Designing an antibody against a 4Fe-4S dicluster protein

The site on this target, a 4Fe-4S dicluster domain-containing protein from Eubacteriales, poses a problem of mixed chemistry. Built largely from loops, it sets hydrophobic side chains among a histidine and charges of both signs. An antibody Fv has to cover the greasy parts while finding partners for any polar groups it takes away from water. All the structures and binding effects described here are computed, and none has been measured in a laboratory.

The target sequence is: MANEMNVQEEKTVYYILDNCTRCGRCAQKCPLHALVPRQGHYRIDLRFCDGCGICYDICPIGAVARESACKQET

The starting design is: VH: EVQLVESGGGLVQPGGSLRLSCAASGFTSDAYIDHWVRQAPGKGLEWVASIGGTSGSTSYADSVKGRFTISADTSKNTAYLQMNSLRAEDTAVYYCAREEIIYDSSGRRLLLYYWGQGTLVTVSS VL: DIQMTQSPSSLSASVGDRVTITCRASQSISSKYLAWYQQKPGKAPKLLIYSASNLASGVPSRFSGSRSGTDFTLTISSLQPEDFATYYCQQLGYSPSLTFGQGTKVELK

Backbone model:
């Protein structure tokens, strides 16, 4: 049985905290171009975001947070 | 009947500049990413640059960083590639492509790629 | 950075042959981010397969895509005269934002 559950059914929700300095590292590295610049800090456009977590891992000041979503098992 | 039309290609000397345009028409989605992809004569496809249609964020291949700038005018539904400090190895057909961000009923993103016909850039003395 | 390595670089085949092309990612990627393109001389590439295994609109069912680990495979079950072309895999996912394989040219034997 080569096919298992679709592992793409859930994603972690990421968002930007108020300590963001708008350095732009996350936007430059996001493969899906989901980081939208705002006056105070970036915002993640969830239409584009696939929950990959690259922005969370690369932020130098920890300004990207994640939420535990209620997961639906399939 | 969606369409992408590239323009601005031509013959230019090394060190020169060109600005390519990619005019989009017939698209209804506001969630998209525009790409420039080039192909040197007899060679494979090489990604050059991308710009998010909403975010305006950009990314570049290492081979063009610092020399090329991708931009967009969303009111004209047009993407641009400003190419400076051109070199012989930049000779290629330049395609623009649009990726629309779409989700299907299973939650999976359905990636739709539309391509223009290409515009030739020749860098030669 | 992610490298996409196609094999073979070229192949010769006859009409009716089963053709298999492999694209190996240098690290694990989601199938969602893998696409296959067909390109004929003088033409823009045409999307064949998206998300590793889904046929794009208008693509004949003789084309199929699959995955085993970091190897992605494009199969043409019975090669037709219009299938002589160059095929590219493409990834989206990690740095750089897009990477193409080097291409596989399918030629008439």
């Amino acid at each position: 049985m080569a096919n298992e559950m679709n592992v793409q059914e859930e994603k972690t929700v990421y968002y930007i905290l108020d300590n963001c300095t708008r350095c732009g590292r996350c936007a430059q590295k996001c493969p899906l171009h989901a980081l939208v610049p705002r006056q105070g800090h970036y915002r993640i456009d969830l239409r584009f975001c696939d929950g990959c977590g690259i922005c969370y891992d690369i932020c130098p000041i920890g300004a990207v947070a994640r939420e535990s979503a209620c997961k639906q098992e399939t | 009947e969606v369409q992408l039309v590239e323009s601005g290609g031509g013959l230019v000397q090394p060190g020169g500049s060109l600005r390519l345009s990619c005019a989009a028409s017939g698209f209804t989605s506001d969630a998209y990413i525009d790409h420039w992809v080039r192909q040197a004569p007899g060679k494979g496809l090489e990604w050059v640059a991308s710009i998010g249609g909403t975010s305006g964020s950009t990314s570049y291949a290492d081979s063009v960083k610092g020399r090329f700038t991708i931009s967009a005018d969303t009111s004209k539904n047009t993407a641009y590639l400003q190419m400076n400090s051109l070199r012989a190895e930049d000779t290629a057909v330049y395609y623009c492509a649009r990726e629309e961000i779409i989700y299907d009923s299973s939650g999976r993103r359905l990636l739709l790629y539309y391509w223009g016909q290409g515009t030739l850039v020749t860098v030669s003395s | 950075d992610i490298q996409m390595t196609q094999s073979p670089s070229s192949l010769s085949a006859s009409v009716g042959d089963r053709v298999t092309i492999t694209c190996r990612a240098s690290q694990s990627i989601s199938s969602k981010y893998l696409a296959w393109y067909q390109q004929k001389p003088g033409k823009a590439p045409k999307l064949l397969i998206y998300s590793a295994s889904n046929l794009a609109s208008g693509v004949p069912s003789r084309f199929s895509g699959s995955r085993s680990g970091t190897d992605f495979t494009l199969t043409i079950s019975s090669l037709q005269p219009e299938d002589f072309a160059t095929y590219y895999c493409q990834q989206l996912g990690y740095s750089p934002s897009l990477t193409f394989g080097q291409g596989t040219k399918v030629e008439l034997k």

Numbering runs sequentially along each chain rather than following an antibody scheme. Antibody residues carry the label VH or VL, and unlabelled residues belong to the target. Each variant is made from, and compared with, the working design, meaning the best one so far.

The first variant combines VH S57L with VL S97I. VH Ser57, in CDR-H2, hydrogen bonds to the target's His33 through both its backbone and its side chain, while VL Ser97 has no lasting contact. Predicted affinity falls sharply, and no reliable pose emerges. Leucine has no hydroxyl to offer the histidine, a plausible cause, although the two changes cannot be separated here.

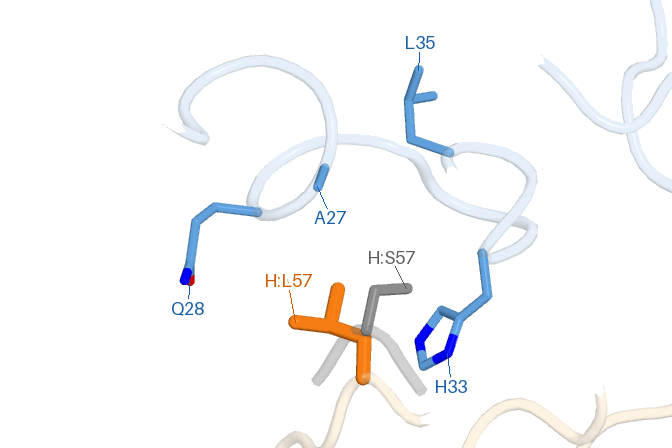
VH S57L near the target's Gln28, His33 and Leu35, with the old side chain gray, the new one orange and target residues blue. In every panel, a dashed line is a polar contact in that particular model; a bond that most other predictions lack is treated as absent in the text.

VH S57Y alters that same partner of His33 on its own. This variant is predicted to bind far worse, and its position on the target is uncertain. Tyrosine keeps a hydroxyl but carries it at the end of a large ring. Taken with the leucine result, this suggests that the position needs a small residue able to hydrogen bond at short range.

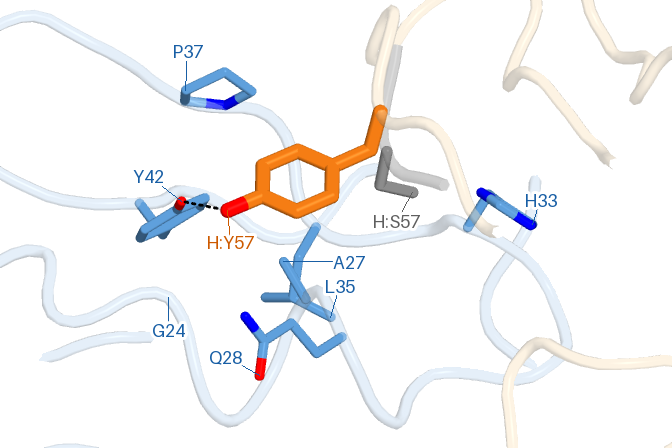
VH S57Y with the target's Ala27, Gln28, His33, Leu35 and Pro37.

The next variant brings together VH S50R, VL S95T and VL S97N. VH Ser50 grazes His33, VL Ser95 grazes Lys29, and VL Ser97 makes no regular contact. Predicted affinity drops steeply, with no dependable model of the complex. A long, charged arginine may be hard to fit beside His33, but any of the three changes could be responsible.

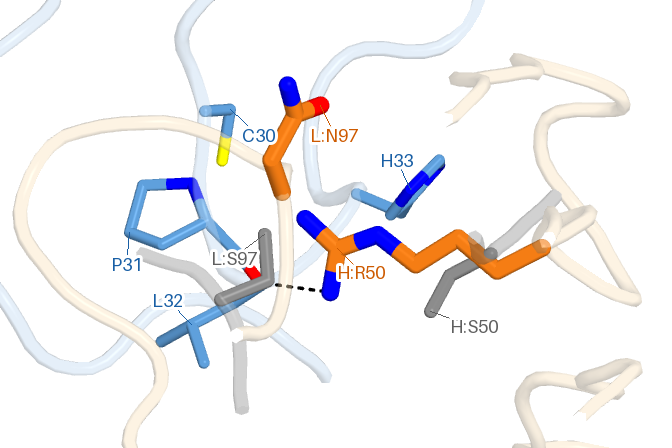
VH S50R and VL S97N beside the target's Pro31, Leu32 and His33.

VH S55L replaces a CDR-H2 serine that hydrogen bonds to the backbone of His33 and rests against Val36. The result is predicted to bind much worse, and it finds no convincing pose. Leucine might seem a good neighbour for valine, but it cannot satisfy a backbone polar group, and losing that bond probably outweighs any added hydrophobic contact.

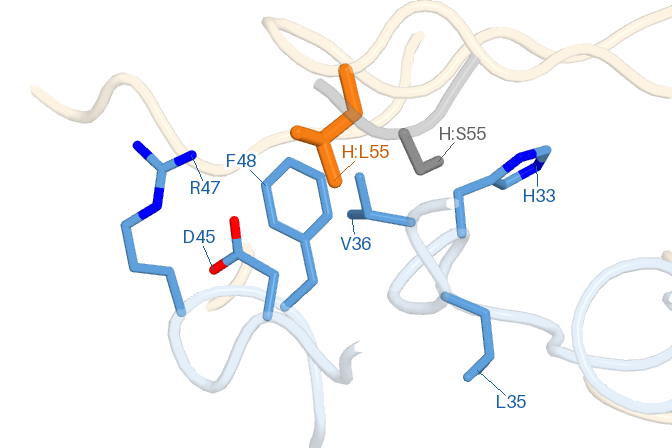
VH S55L among the target's His33, Leu35, Val36 and Phe48.

One position earlier, VH T54I changes a threonine that lies against Val36 and Phe48 and hydrogen bonds to Arg47. Predicted affinity rises, and this becomes the working design. VH Ile54 keeps the packing and gives up the hydrogen bond, while VH Ile33 and VL Leu92 lose contact with Leu32. Isoleucine is branched like threonine but wholly nonpolar, so it probably suits the valine and phenylalanine well enough to cover those losses.

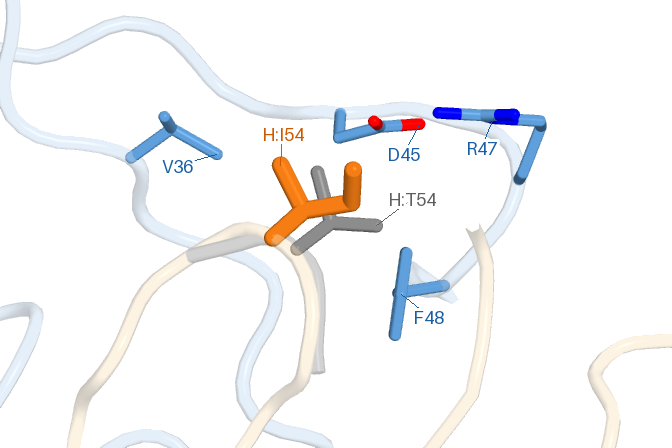
VH T54I next to the target's Val36, Arg47 and Phe48.

VH A31V, VL S30N and VL Y94E are then tried together. VH Ala31, in CDR-H1, sits against Arg47 and Phe48, VL Ser30 has no persistent contact, and VL Tyr94 now only brushes Pro31. The variant is predicted to bind better, so all three changes are carried forward. VH Val31 keeps the alanine's partners, VL Glu94 lies against the target's Ile54, and VL Asn30 still has no partner. Elsewhere, VH Ile33 regains Leu32 and VL Lys32 packs and forms a salt bridge with Asp50, while VH Ser59 loses its hydrogen bond to His33. Fuller packing at Phe48 and the new charge pair may both help, but no single change can be credited.

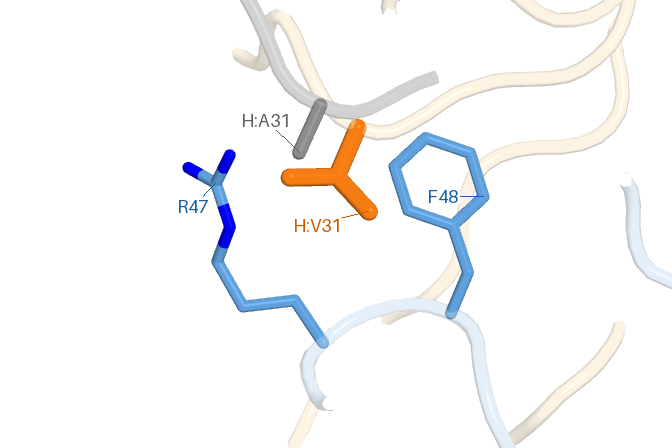
VH A31V against the target's Arg47 and Phe48.

Another variant joins VH S106L and VH R108F, both in CDR-H3, with VL Y33A. VH Ser106 has no stable contact, VH Arg108 skims the stretch from Arg47 to Asp50, and VL Tyr33 packs against Asp50 and hydrogen bonds to it. There is a large fall in predicted affinity, and the pose is unresolved. Removing both a hydrogen bond donor and a positive charge from around the aspartate is a possible explanation.

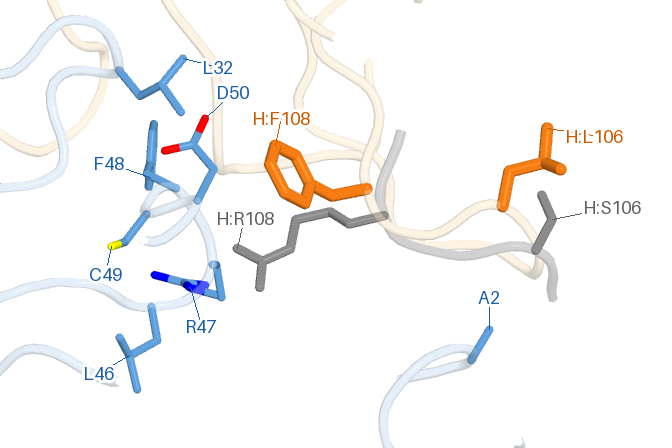
VH R108F and VH S106L, laid onto the earlier design's pose, near the target's Arg47, Phe48, Cys49 and Asp50.

VH V31P and VH T58Y alter the valine that packs against Arg47 and Phe48 and a threonine at the fringe of His33. The pair is predicted to bind far worse, with no trustworthy placement. Proline restricts the backbone and may distort CDR-H1, though the bulky tyrosine could also contribute.

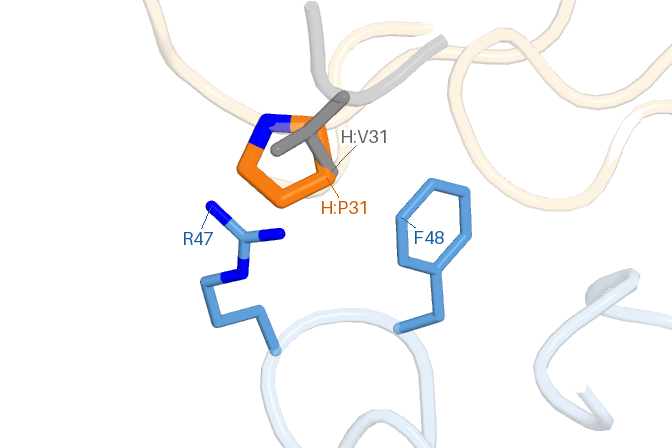
VH V31P beside the target's Arg47 and Phe48.

In VH D30L with VH R108M, the residues replaced are an aspartate that forms a salt bridge with Arg47 and the arginine lying loosely along Arg47 to Asp50. Predicted affinity falls a long way, and the complex cannot be modelled with confidence. Both changes remove a charge, and the lost salt bridge is the more obvious suspect, although it is not tested alone.

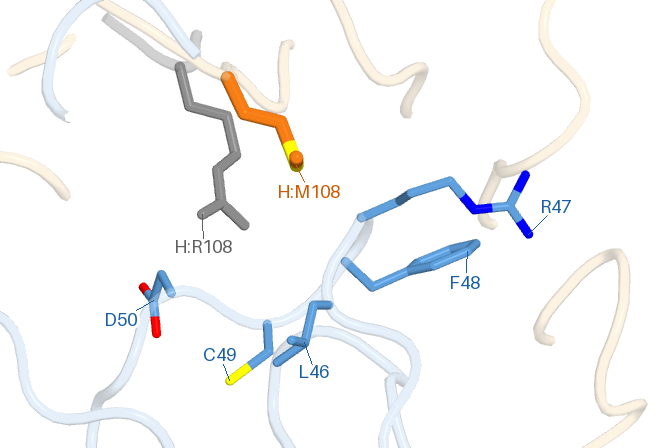
VH R108M, laid onto the earlier design's pose, alongside the target's Arg47, Phe48, Cys49 and Asp50.

Next come VH Y32I, VH I101Q and VL Y33K. VH Tyr32 touches Phe48 lightly, VH Ile101 packs against it, and VL Tyr33 hydrogen bonds to Asp50. This combination is predicted to bind much worse and has no settled pose. Lysine could in principle pair with the aspartate, so the trouble may lie at Phe48, where polar glutamine replaces a hydrophobic partner.

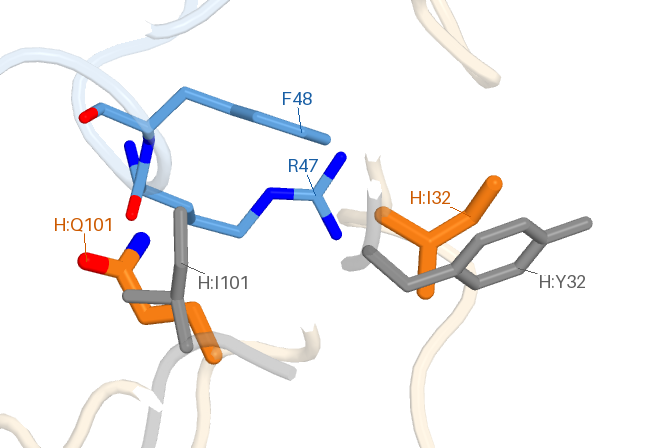
VH I101Q and VH Y32I, laid onto the earlier design's pose, near the target's Arg47 and Phe48.

VH Y103V is paired with VL P96E. VH Tyr103 hydrogen bonds to the backbone of Arg47 in the starting design but has no consistent contact in the working design. VL Pro96, in CDR-L3, nestles against Gln28, Lys29, Cys30 and Pro31. Predicted affinity falls steeply, leaving no reliable structure to inspect. Glutamate might be expected to suit Lys29, but it lacks the proline ring that probably both shapes the loop and fits this surface.

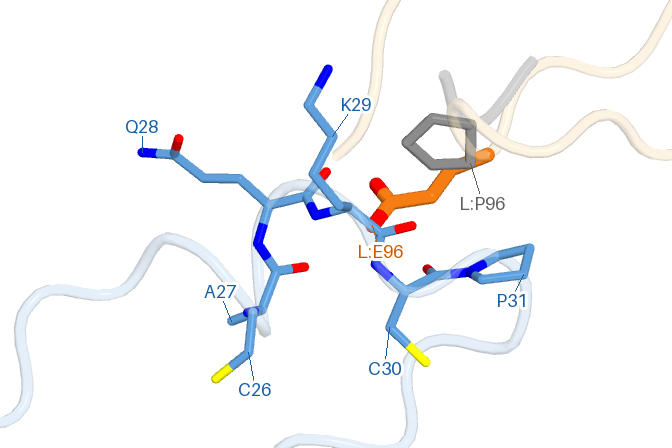
VL P96E, laid onto the earlier design's pose, by the target's Gln28, Lys29, Cys30 and Pro31.

VH Y103N and VL P96L revisit the same tyrosine and the same closely packed proline. This variant too is predicted to bind far worse, without a clear pose. Neither a charged nor a hydrophobic residue has stood in for the proline, which fits a role for its shape. Both variants also remove the tyrosine, however, so either loss may be the cause.

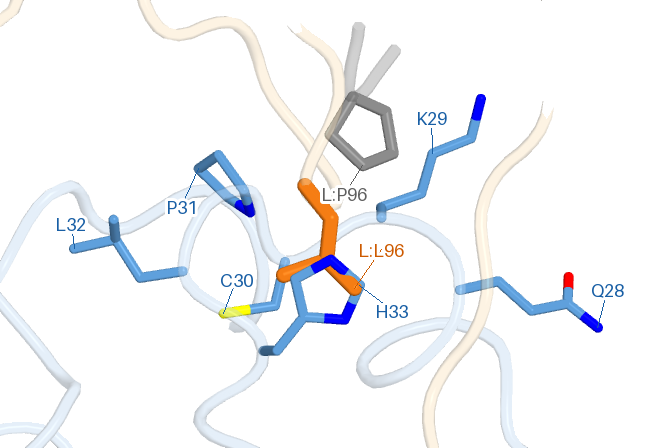
VL P96L, laid onto the earlier design's pose, near the target's Gln28, Lys29, Pro31 and His33.

VH V31I and VH S55V enlarge the valine on Arg47 and Phe48 and replace the serine bonded to the His33 backbone. Predicted affinity drops greatly, and the binding mode is uncertain. Valine, like leucine before it, lacks the serine's hydroxyl. That could account for the result and leaves the effect of the isoleucine unknown.

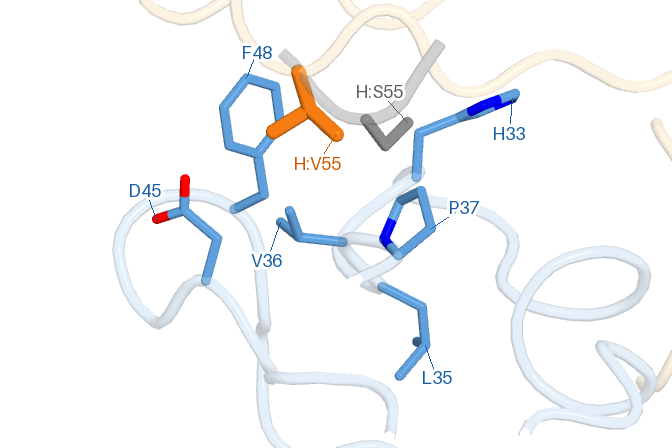
VH S55V with the target's His33, Leu35, Val36 and Phe48.

The following variant carries VH V31F, VH Y103S and VL L92W. The valine packs against Arg47 and Phe48, the tyrosine has no firm contact, and the leucine rests on Pro31. It is predicted to bind far worse, although a pose is obtained. VH Phe31 keeps the valine's partners, VH Ser103 has none, and VL Trp92 reaches both Pro31 and Leu32. VH Ser59 recovers its bond to His33, while VL Lys32 stops packing against Asp50. These contacts do not explain so large a fall.

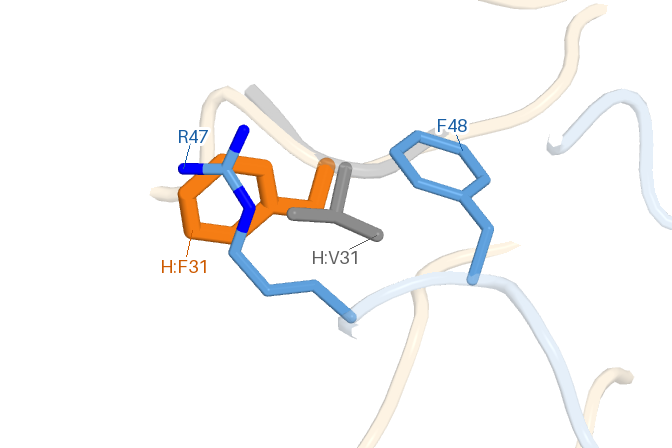
VH V31F against the target's Arg47 and Phe48.

VH R109M is combined with VL Y33R. VH Arg109, in CDR-H3, no longer holds any steady contact, and VL Tyr33 packs against and hydrogen bonds to Asp50. Predicted affinity rises, and both changes enter the working design. VH Met109 lies against Leu32 and Asp50, VL Arg33 forms a salt bridge with Asp50, and VH Leu111 and VL Leu92 now also reach Leu32. The pair seems to sort out the local chemistry, putting a flexible nonpolar chain by the leucine and a positive charge by the aspartate, though their separate contributions are unknown.

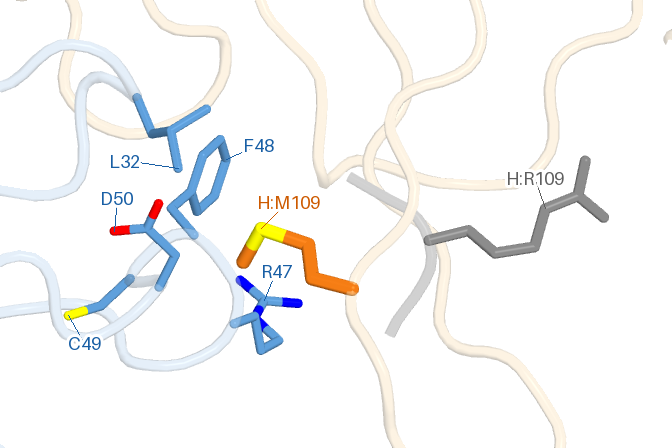
VH R109M near the target's Leu32, Phe48 and Asp50.

VH D30W, VH S55G and VH M109W replace, respectively, the salt bridge partner of Arg47, the serine bonded to the His33 backbone, and the methionine on Leu32 and Asp50. The variant is predicted to bind much worse, and no credible pose is found. Glycine adds no bulk but still removes the hydroxyl, as the other changes to this serine do. The lost charge and the two large rings may also matter.

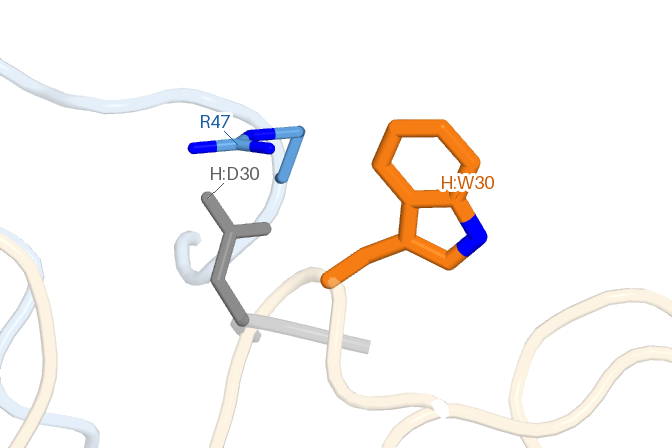
VH D30W, laid onto the earlier design's pose, beside the target's Arg47.

VH Y32W and VH T58I change two peripheral residues, which lightly touch Phe48 and His33 respectively. Predicted affinity falls, though less severely than in the other losses. Both new side chains remain at the fringe, and the salt bridge between VH Asp30 and Arg47 disappears. The tryptophan may nudge CDR-H1 out of position, but that is only an inference.

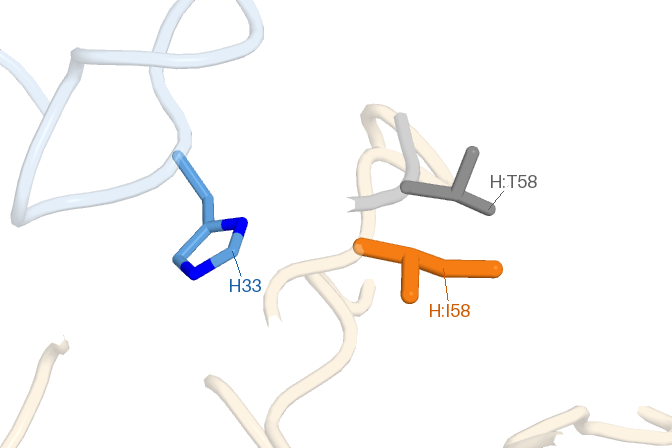
VH T58I near the target's His33.

The best design overall therefore carries VH A31V, T54I and R109M with VL S30N, Y33R and Y94E. It is predicted to bind far better than the starting design, and its interface is modelled with confidence.

Its sequence is: VH: EVQLVESGGGLVQPGGSLRLSCAASGFTSDVYIDHWVRQAPGKGLEWVASIGGISGSTSYADSVKGRFTISADTSKNTAYLQMNSLRAEDTAVYYCAREEIIYDSSGRMLLLYYWGQGTLVTVSS VL: DIQMTQSPSSLSASVGDRVTITCRASQSINSKRLAWYQQKPGKAPKLLIYSASNLASGVPSRFSGSRSGTDFTLTISSLQPEDFATYYCQQLGESPSLTFGQGTKVELK

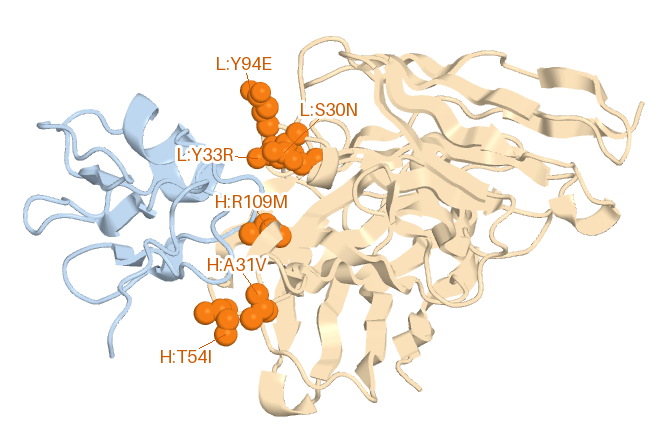
The whole final complex, with the target pale blue, the binder pale orange and the side chains that differ from the start shown as orange spheres.

Against this target, the predictions favor medium-sized nonpolar side chains over the hydrophobic residues. VH Val31, Ile33, Ile54 and Ile101 surround Phe48, with VH Ile54 also covering Val36. VH Ile33, Met109 and Leu111 join VL Leu92 on Leu32, and VL Pro96 fits against Gln28, Lys29, Pro31 and His33.

Around this packing, the predictions favor closely matched polar partners. His33 takes small hydrogen bonding residues, VH Ser55 and Ser57. Arg47 takes the negative charge of VH Asp30 and a bond from VH Tyr103 to its backbone, and Asp50 takes the positive charges of VL Lys32 and Arg33.

The clearest thing to avoid is replacing either of those serines with a bulky or nonpolar residue. Removing VH Asp30, VH Tyr103 or VL Pro96, or adding large aromatic rings, also goes with weaker predicted binding, though that evidence comes mostly from combined changes. The one isolated gain comes from trading a hydrogen bond for a nonpolar side chain on Val36 and Phe48, so each polar contact is best judged by its surroundings.